User: The target is the glutamine amidotransferase type-1 domain of Chlamydia caviae GMP synthase, and the binder is a nanobody.

Target: NILILDFGSQYTNVLAKKIRLLSVFCEVLTWNTPLEKILQISPSGLIFSGGPHSVYQENSPKVDKEIYNSNIPILGVCYGMQLIARDFGSEVQGGKSEFGYTPIVFYPSELFKGLVDQDAFHTEIRMSHCDSVVIPPKDFFVIASSQHCPIAAIECPEKKLFGLQFHPEVSDSQAVGDKILSNFVKHICQASET

Starting nanobody: EVQLVESGGGLVQTGGSLRLSCTASGSLSRFIVVGWYRQVPGTQYELVAGILGGIIIVYEDSVKGRFTISRDNAKNTLYLQMNSLKPEDTGMYYCAGISRRISDSSWGQGTQVTVSS

This is the structural model for those sequences.
Amino acid sequence: NILILDFGSQYTNVLAKKIRLLSVFCEVLTWNTPLEKILQISPSGLIFSGGPHSVYQENSPKVDKEIYNSNIPILGVCYGMQLIARDFGSEVQGGKSEFGYTPIVFYPSELFKGLVDQDAFHTEIRMSHCDSVVIPPKDFFVIASSQHCPIAAIECPEKKLFGLQFHPEVSDSQAVGDKILSNFVKHICQASET
Amino acid sequence: EVQLVESGGGLVQTGGSLRLSCTASGSLSRFIVVGWYRQVPGTQYELVAGILGGIIIVYEDSVKGRFTISRDNAKNTLYLQMNSLKPEDTGMYYCAGISRRISDSSWGQGTQVTVSS
Repeated sequence: NILILDFGSQYTNVLAKKIRLLSVFCEVLTWNTPLEKILQISPSGLIFSGGPHSVYQENSPKVDKEIYNSNIPILGVCYGMQLIARDFGSEVQGGKSEFGYTPIVFYPSELFKGLVDQDAFHTEIRMSHCDSVVIPPKDFFVIASSQHCPIAAIECPEKKLFGLQFHPEVSDSQAVGDKILSNFVKHICQASET
Repeated sequence: EVQLVESGGGLVQTGGSLRLSCTASGSLSRFIVVGWYRQVPGTQYELVAGILGGIIIVYEDSVKGRFTISRDNAKNTLYLQMNSLKPEDTGMYYCAGISRRISDSSWGQGTQVTVSS
């Protein structure tokens, strides 16, 4: 099963629907769900949703950092990516709004396996949110770059941590988002079909 | 480690031009993004012009048509031609290279650009 922690995204229900279309059980819980409950569920993977907050804000939504030691793969989307980056000591700053289709380059990586296997792949992808520039810690790799987000996606395969600065559930003009979600759920998390 | 050193900043009148240079101690091709960031006083860093994945050139909206990024691979040098400069372009300009492994990324020390009215 896949567990989505909801940080206030307007797309959380779309994301859950996309996961369920992969024939995988998907449950949505609030971001402040206690770590003990998450571990009792023992999901095959976690997704941190986007949200309207900035990690700069006082009292911004957070997770118990011990979740990163649980061996559960985690994909952070927008706010969720920024939260992971901050939790690993990176500096996050406010970004510019980026709307409509924008150029993006995807690099070979675990998250993009099957989409980018040898050479970089570039396309246009719809982005619909104000994005923050994130500088991940030294153990992370940059796996996508866009005009306003030179670091548009990150991964740390050793810890099974992944981040996207765009919404794969809605930003897909060439089925790119669906491929990314499928790869995370089926390949990385190896979630059982229901 | 690839070192990046900027030059070409200075004081210029509104409407003037400057050409920034960034000399690398090694190949610029080791970076997946090479570009120019600026920090206008009191603001955050922004990518003014960049080359993504070695092939996609991007510009911040406010500099499109006025600034041109280019590189000379034989000299390991990245350039930013800045035309029709405005006081709003005043800031510290940094040459940066972002690598796949972020710890191998490099920033220059910066060069000041000041545009007077």

How does it sit?

Reply: CDR3 lies along the target's P136 to V142 stretch, CDR1 meets target Y107, and CDR2 reaches target V105, Y107, H122 and S145 to Q147. In the framework, E46 and E60 form salt bridges with target K96. Numbering is sequential along each chain rather than by an antibody scheme. All structures and outcomes here are predicted, and none is measured.

User: Each step alters the best nanobody so far, the template. What does V58I do?

Reply: V58 in CDR2 rests against target Q147. The substitution is predicted to bind worse. Isoleucine finds no new partner, and binder I32 and G53 lose backbone hydrogen bonds to target Y107, so the extra bulk may disturb the fit.

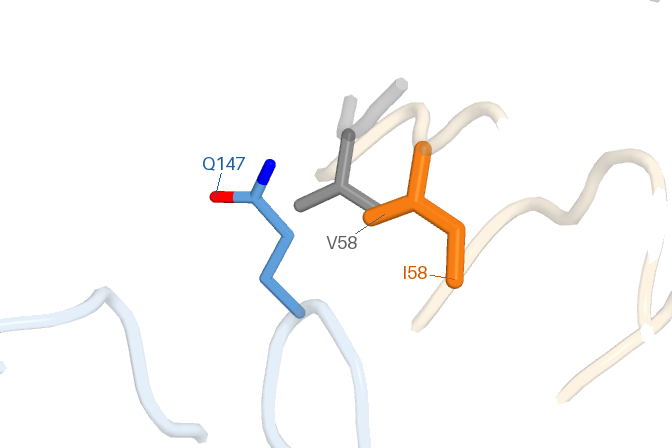
V58I beside target Q147, with the old side chain gray, the new one orange and the target blue. In every panel, a dashed line is a polar contact in that particular model; the text follows the consensus of the predictions, so the two can differ.

User: And I56L+R100N+I102P?

Reply: I56 touches target V105 and H122, and I102 target P136 and K138. R100 leans on target Y107 and hydrogen-bonds to the target backbone at P108 and V142. The variant scores about level with the template, which stays. N100 keeps only the main-chain bond to target V142, but binder I55 gains target A120 and F121, perhaps compensating.

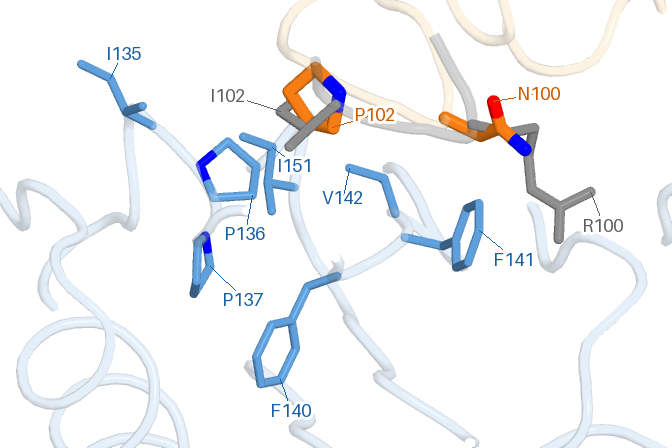
R100N and I102P near target P136, F141 and V142.

User: What about S99A+S103G?

Reply: S99 grazes target V142, and S103 has no lasting partner. The modelled interaction gets stronger, making this the template. G103 forms a main-chain hydrogen bond with target K138, binder R101 gains a salt bridge to target D139, and binder I98 reaches target I151. Glycine's flexibility may let CDR3 settle closer, though neither substitution is tested alone.

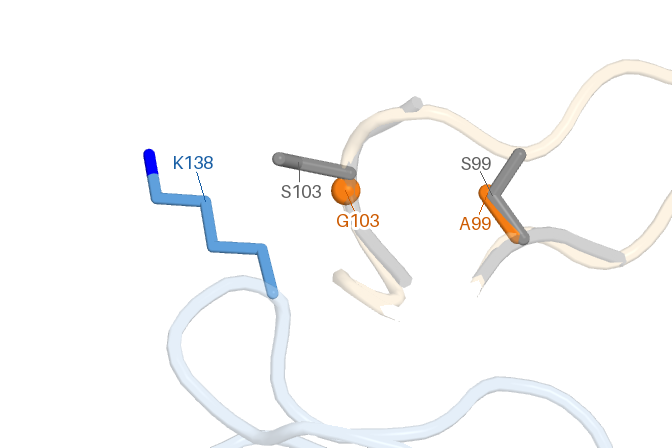
S103G and S99A, shown with target K138.

User: How does R100K+R101S fare?

Reply: R100 holds target Y107, P108 and V142, while R101 meets target D139 and F141. The pair is expected to reduce affinity. Lysine gives up target Y107, serine loses the salt bridge, and binder G103 releases target K138. Any of these losses could contribute.

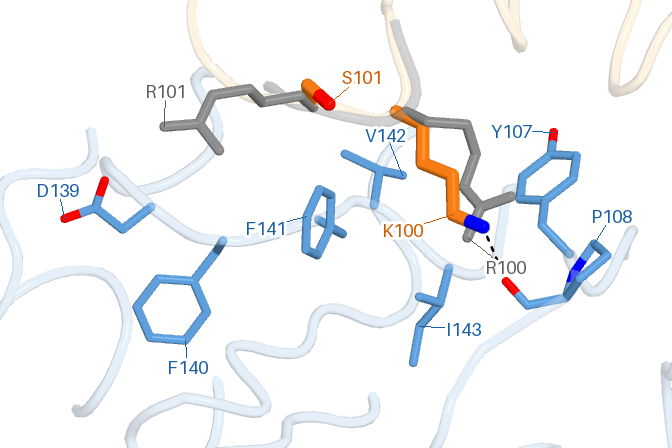
R100K and R101S near target Y107, D139 and F141.

User: What happens with I32F+R100Y+G103I?

Reply: I32 and R100 both contact target Y107 and V142, and G103 bonds to target K138. This variant scores far below the template. F32 still meets target Y107, but Y100 turns to target F141 without arginine's side-chain hydrogen bonds, and I103 loses glycine's backbone bond. Added bulk seems a poor substitute for those links.

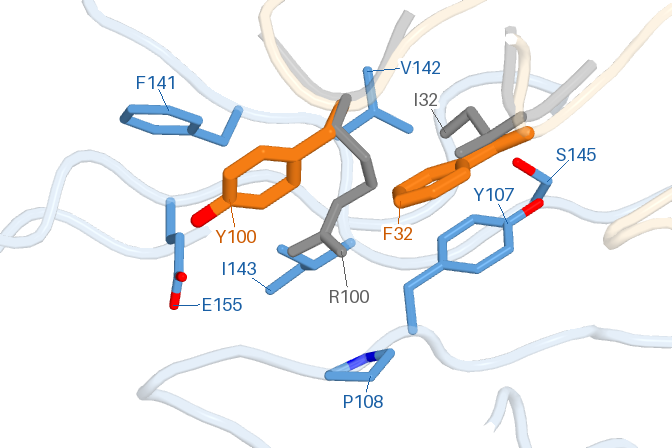
R100Y and I32F beside target Y107, F141 and V142.

User: And V58Y+Y59Q+R100V?

Reply: V58 touches target Q147, Y59's backbone bonds to it, and R100 spans target Y107, P108 and V142. The modelled interaction gets much weaker. The nanobody shifts, with Y58 reaching target K96, H148 and P150, Q59 losing steady contact and V100 leaving target Y107 and P108. The new contacts apparently cannot repay the displaced ones.

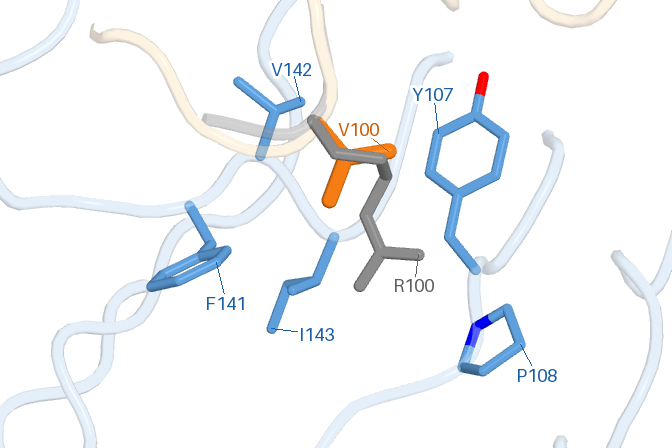
R100V near target Y107, P108 and F141.

User: What follows from I55T+I98A+A99S?

Reply: I98 sits against target I151, while I55 and A99 only brush target H122 and V142, respectively. The step is predicted to destabilize the complex greatly. The nanobody cannot be placed reliably, so contacts offer no explanation, and lost hydrophobic surface is only a guess.

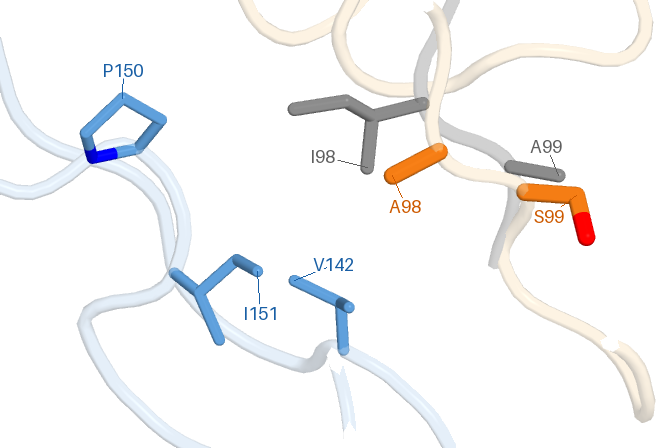
I98A and A99S with target V142, P150 and I151.

User: How about V58H+R100I+R101Y?

Reply: V58 meets target Q147, R100 target Y107, P108 and V142, and R101 target D139 and F141. Predicted binding is far worse. H58 hydrogen-bonds to target Q147 and H148, and Y101 to target D139. However, I100 lacks arginine's side-chain bonds and binder Y59 releases target Q147, losses that may outweigh the gains.

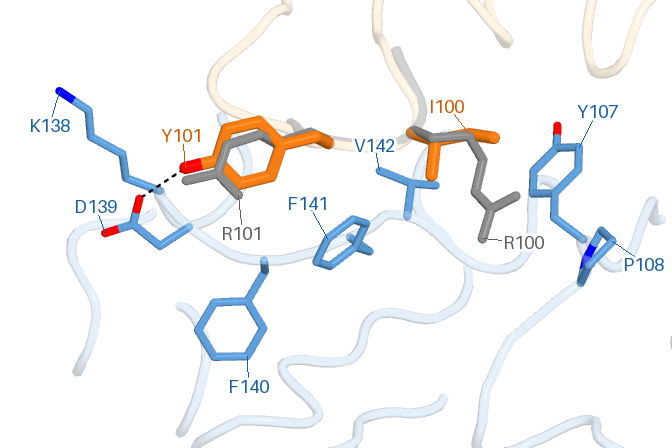
R100I and R101Y beside target Y107, D139 and F141.

User: What does I102L do alone?

Reply: In this template, I102 nestles among target P136, P137, F140, F141 and V142, with a main-chain bond to F140. The substitution is predicted to stabilize the complex and is carried forward. Leucine keeps all those contacts and adds target I151. It branches farther from the backbone than isoleucine, which probably fits this hydrophobic pocket better.

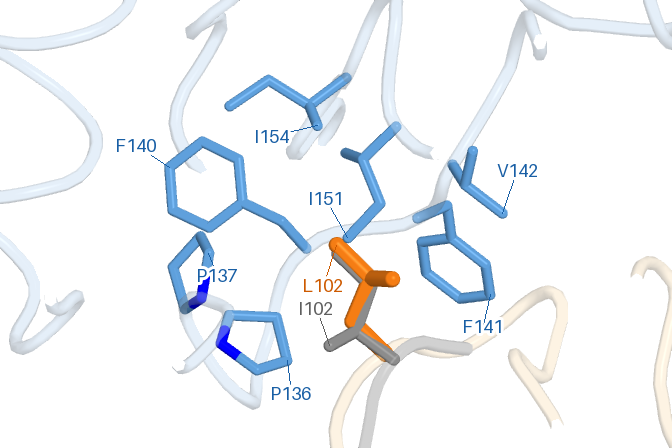
I102L among target P136, F140, V142 and I151.

User: And I32V+G53D+R101L?

Reply: I32 touches target Y107, G53's backbone bonds to it, and R101 pairs with target D139 beside F141. The combination is expected to enhance affinity and becomes the template. V32 retains target Y107, while D53 lies against target V105 and Y107 and hydrogen-bonds to H122. L101 covers target D139 and F141 without the salt bridge. Aspartate's new bond may help, but the credit cannot be divided.

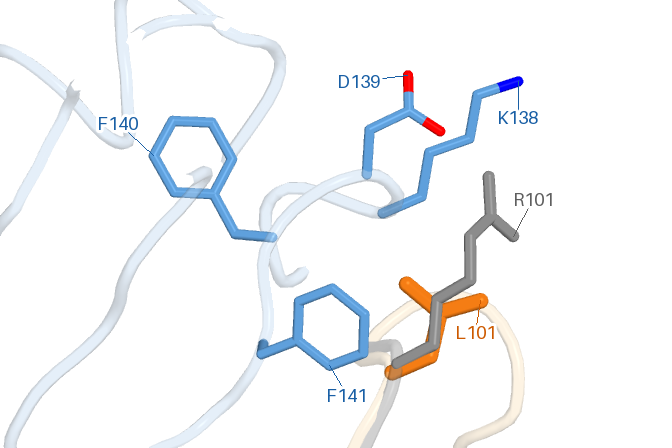
R101L beside target D139 and F141.

User: What about D53L?

Reply: D53 contacts target V105 and Y107 and bonds to H122. With leucine, the design scores below the template. L53 keeps the first two partners and adds target A120, but its side chain cannot hydrogen-bond. This suggests the polar link to target H122 is worth more than extra nonpolar contact.

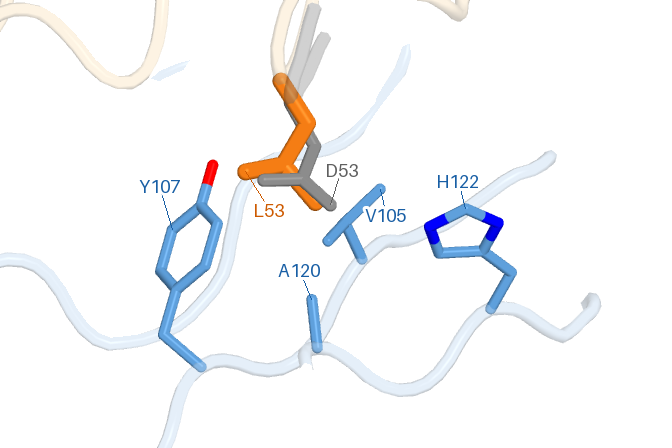
D53L among target V105, Y107, A120 and H122.

User: How does I98M+R100K+L101D fare?

Reply: I98 covers target P150 and I151, R100 target Y107, P108 and V142, and L101 target D139 and F141. The modelled interaction weakens. Methionine keeps the same partners, but lysine lacks the side-chain bond to target V142. D101 loses contact with target D139, possibly because their charges repel.

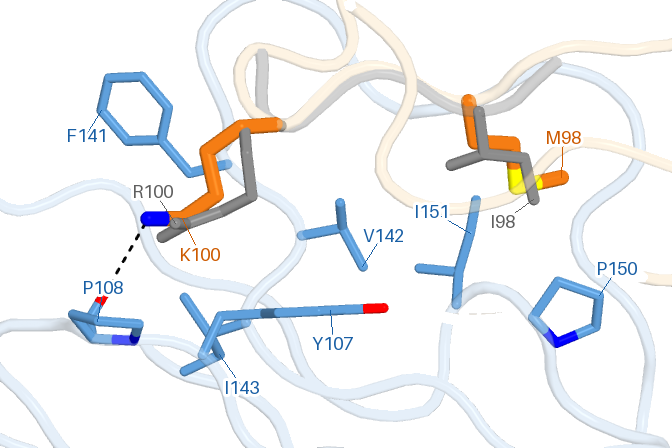
R100K and I98M near target Y107, V142, P150 and I151.

User: And L101R+L102Q?

Reply: L101 lies over target D139 and F141, and L102 fills the hydrophobic pocket. A large reduction in affinity is expected. Q102 keeps its main-chain bond but loses target F141, V142 and I151, while R101 does not recover its salt bridge. Since earlier templates carry R101, the polar glutamine is the likelier cause.

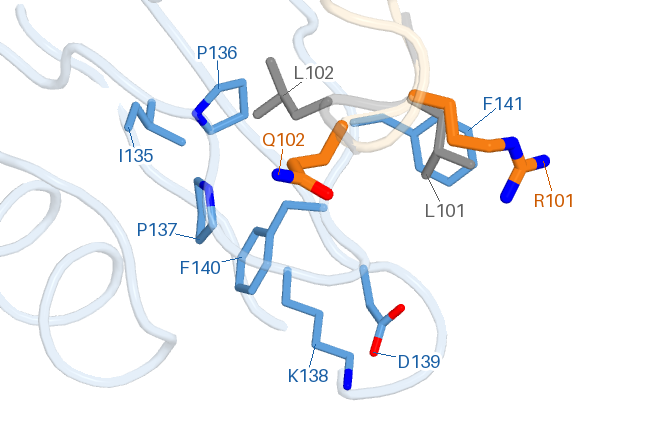
L102Q and L101R near target P136, D139 and F141.

User: What happens with I55G+A99S+L101R?

Reply: I55 rests on target H122, A99 skims target V142, and L101 meets target D139 and F141. This design is predicted to bind worse. R101 regains the salt bridge, but G55 loses contact and binder D53 no longer bonds to target H122. Isoleucine may help hold that part of CDR2 in place.

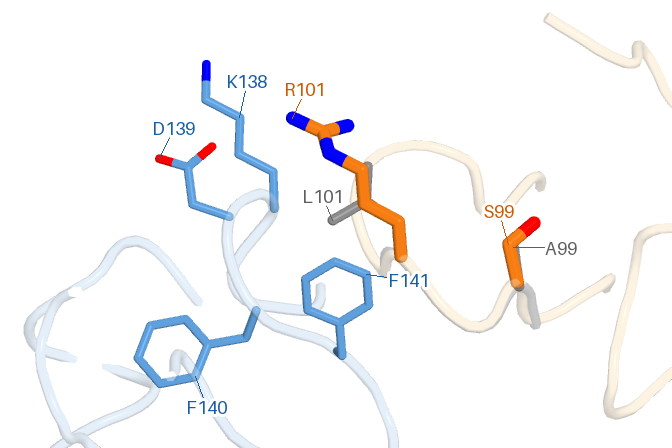
L101R and A99S, shown with target D139 and F141.

User: What does L52W do?

Reply: L52 touches target V105 and S146. Tryptophan is predicted to destabilize the complex. It adds target S145 and P150 and bonds to the backbone of target S146, yet binder Y59 loses its bond to target Q147. The large ring may nudge CDR2 out of position.

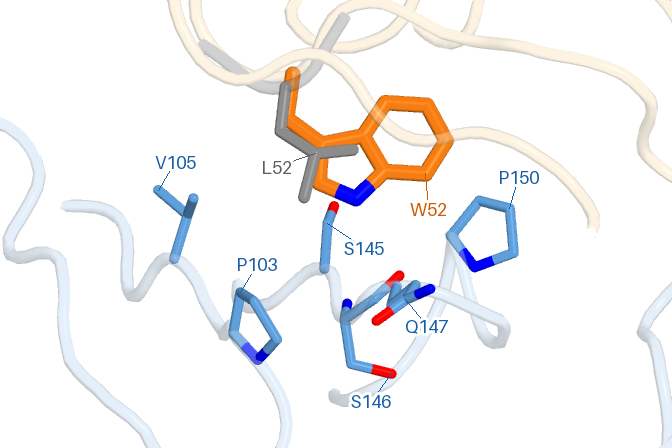
L52W among target V105, S146, Q147 and P150.

User: How about I55T+L101G?

Reply: I55 contacts target H122, and L101 target D139 and F141. The pair scores far below the template. Both new residues make only glancing contact, while binder I98 loses target P150 and binder L102 loses target P136. Trimming these side chains probably loosens both loops.

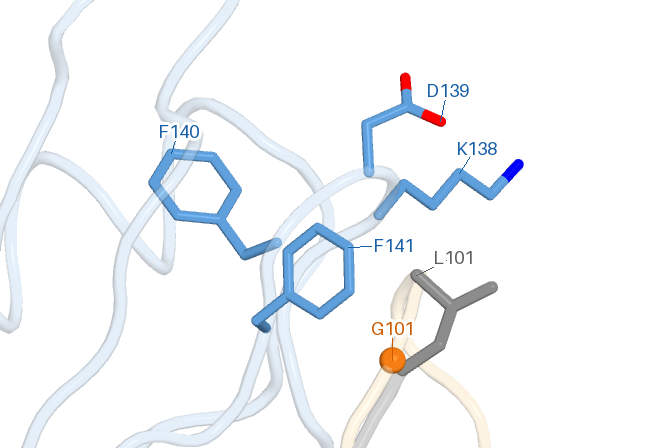
L101G beside target D139, F140 and F141.

User: And V58H+L102D?

Reply: V58 lies against target Q147, and L102 reaches through the pocket to target I151. Binding is predicted to be much worse. D102 loses much of the pocket and, although it bonds to the backbone of target D139, sits near that residue's negative charge. H58 bonds to target H148, but binder Y59 releases target Q147. Lost packing and repulsion plausibly both contribute.

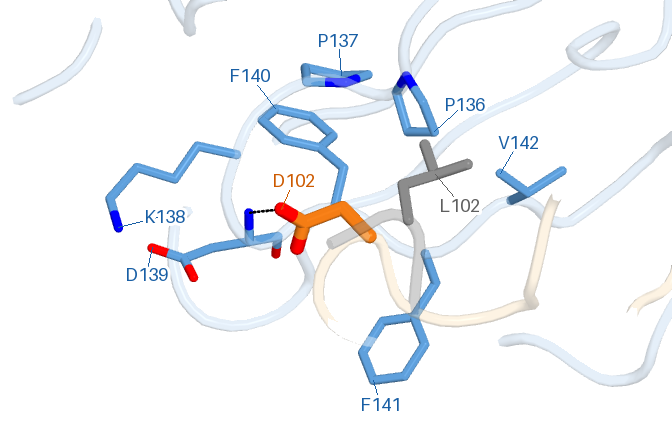
L102D near target P136, K138, D139 and F140.

User: Which design comes out best overall?

Reply: The template carrying I32V+G53D+S99A+R101L+I102L+S103G is predicted to bind far better than the start, and its interface is modelled with confidence.

Final nanobody: EVQLVESGGGLVQTGGSLRLSCTASGSLSRFVVVGWYRQVPGTQYELVAGILDGIIIVYEDSVKGRFTISRDNAKNTLYLQMNSLKPEDTGMYYCAGIARLLGDSSWGQGTQVTVSS

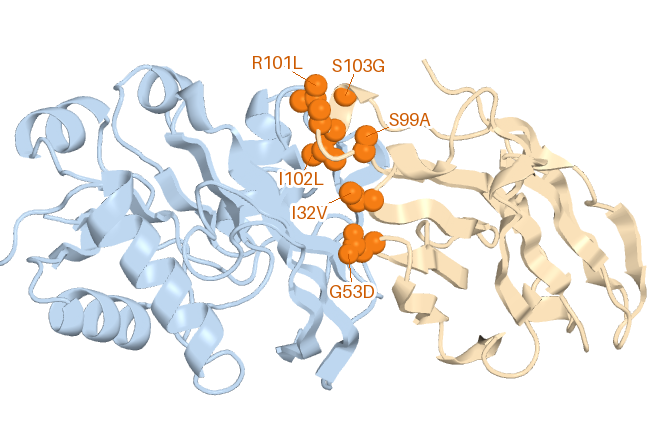
The whole final complex, with the target pale blue, the binder pale orange and side chains that differ from the start as orange spheres.

User: What does this target want from a binder?

Reply: The predictions favor a CDR3 whose backbone hydrogen-bonds to target K138, F140 and V142, with leucine at binder position 102 filling the adjoining hydrophobic pocket. Around it they favor I98 against target P150 and I151, R100 reaching target Y107 and the nearby backbone, a substantial side chain at 101 over target F141, and small residues at 99 and 103. These surrounding preferences rest on combined substitutions, so they are less certain.

In CDR2, the predictions favor aspartate at 53 bonding to target H122, isoleucine beside it at 55, and moderately sized aliphatic residues at 52 and 58. Binder V32 against target Y107 and the salt bridge from binder E60 to target K96 extend the interface.

The predictions argue against polar or acidic residues at binder position 102, extra bulk at 52 or 58, and stripping down 55 or 101. No variant replacing R100 scores above its template, though one draws level. Added contacts often accompany weaker predicted binding when an existing hydrogen bond is lost.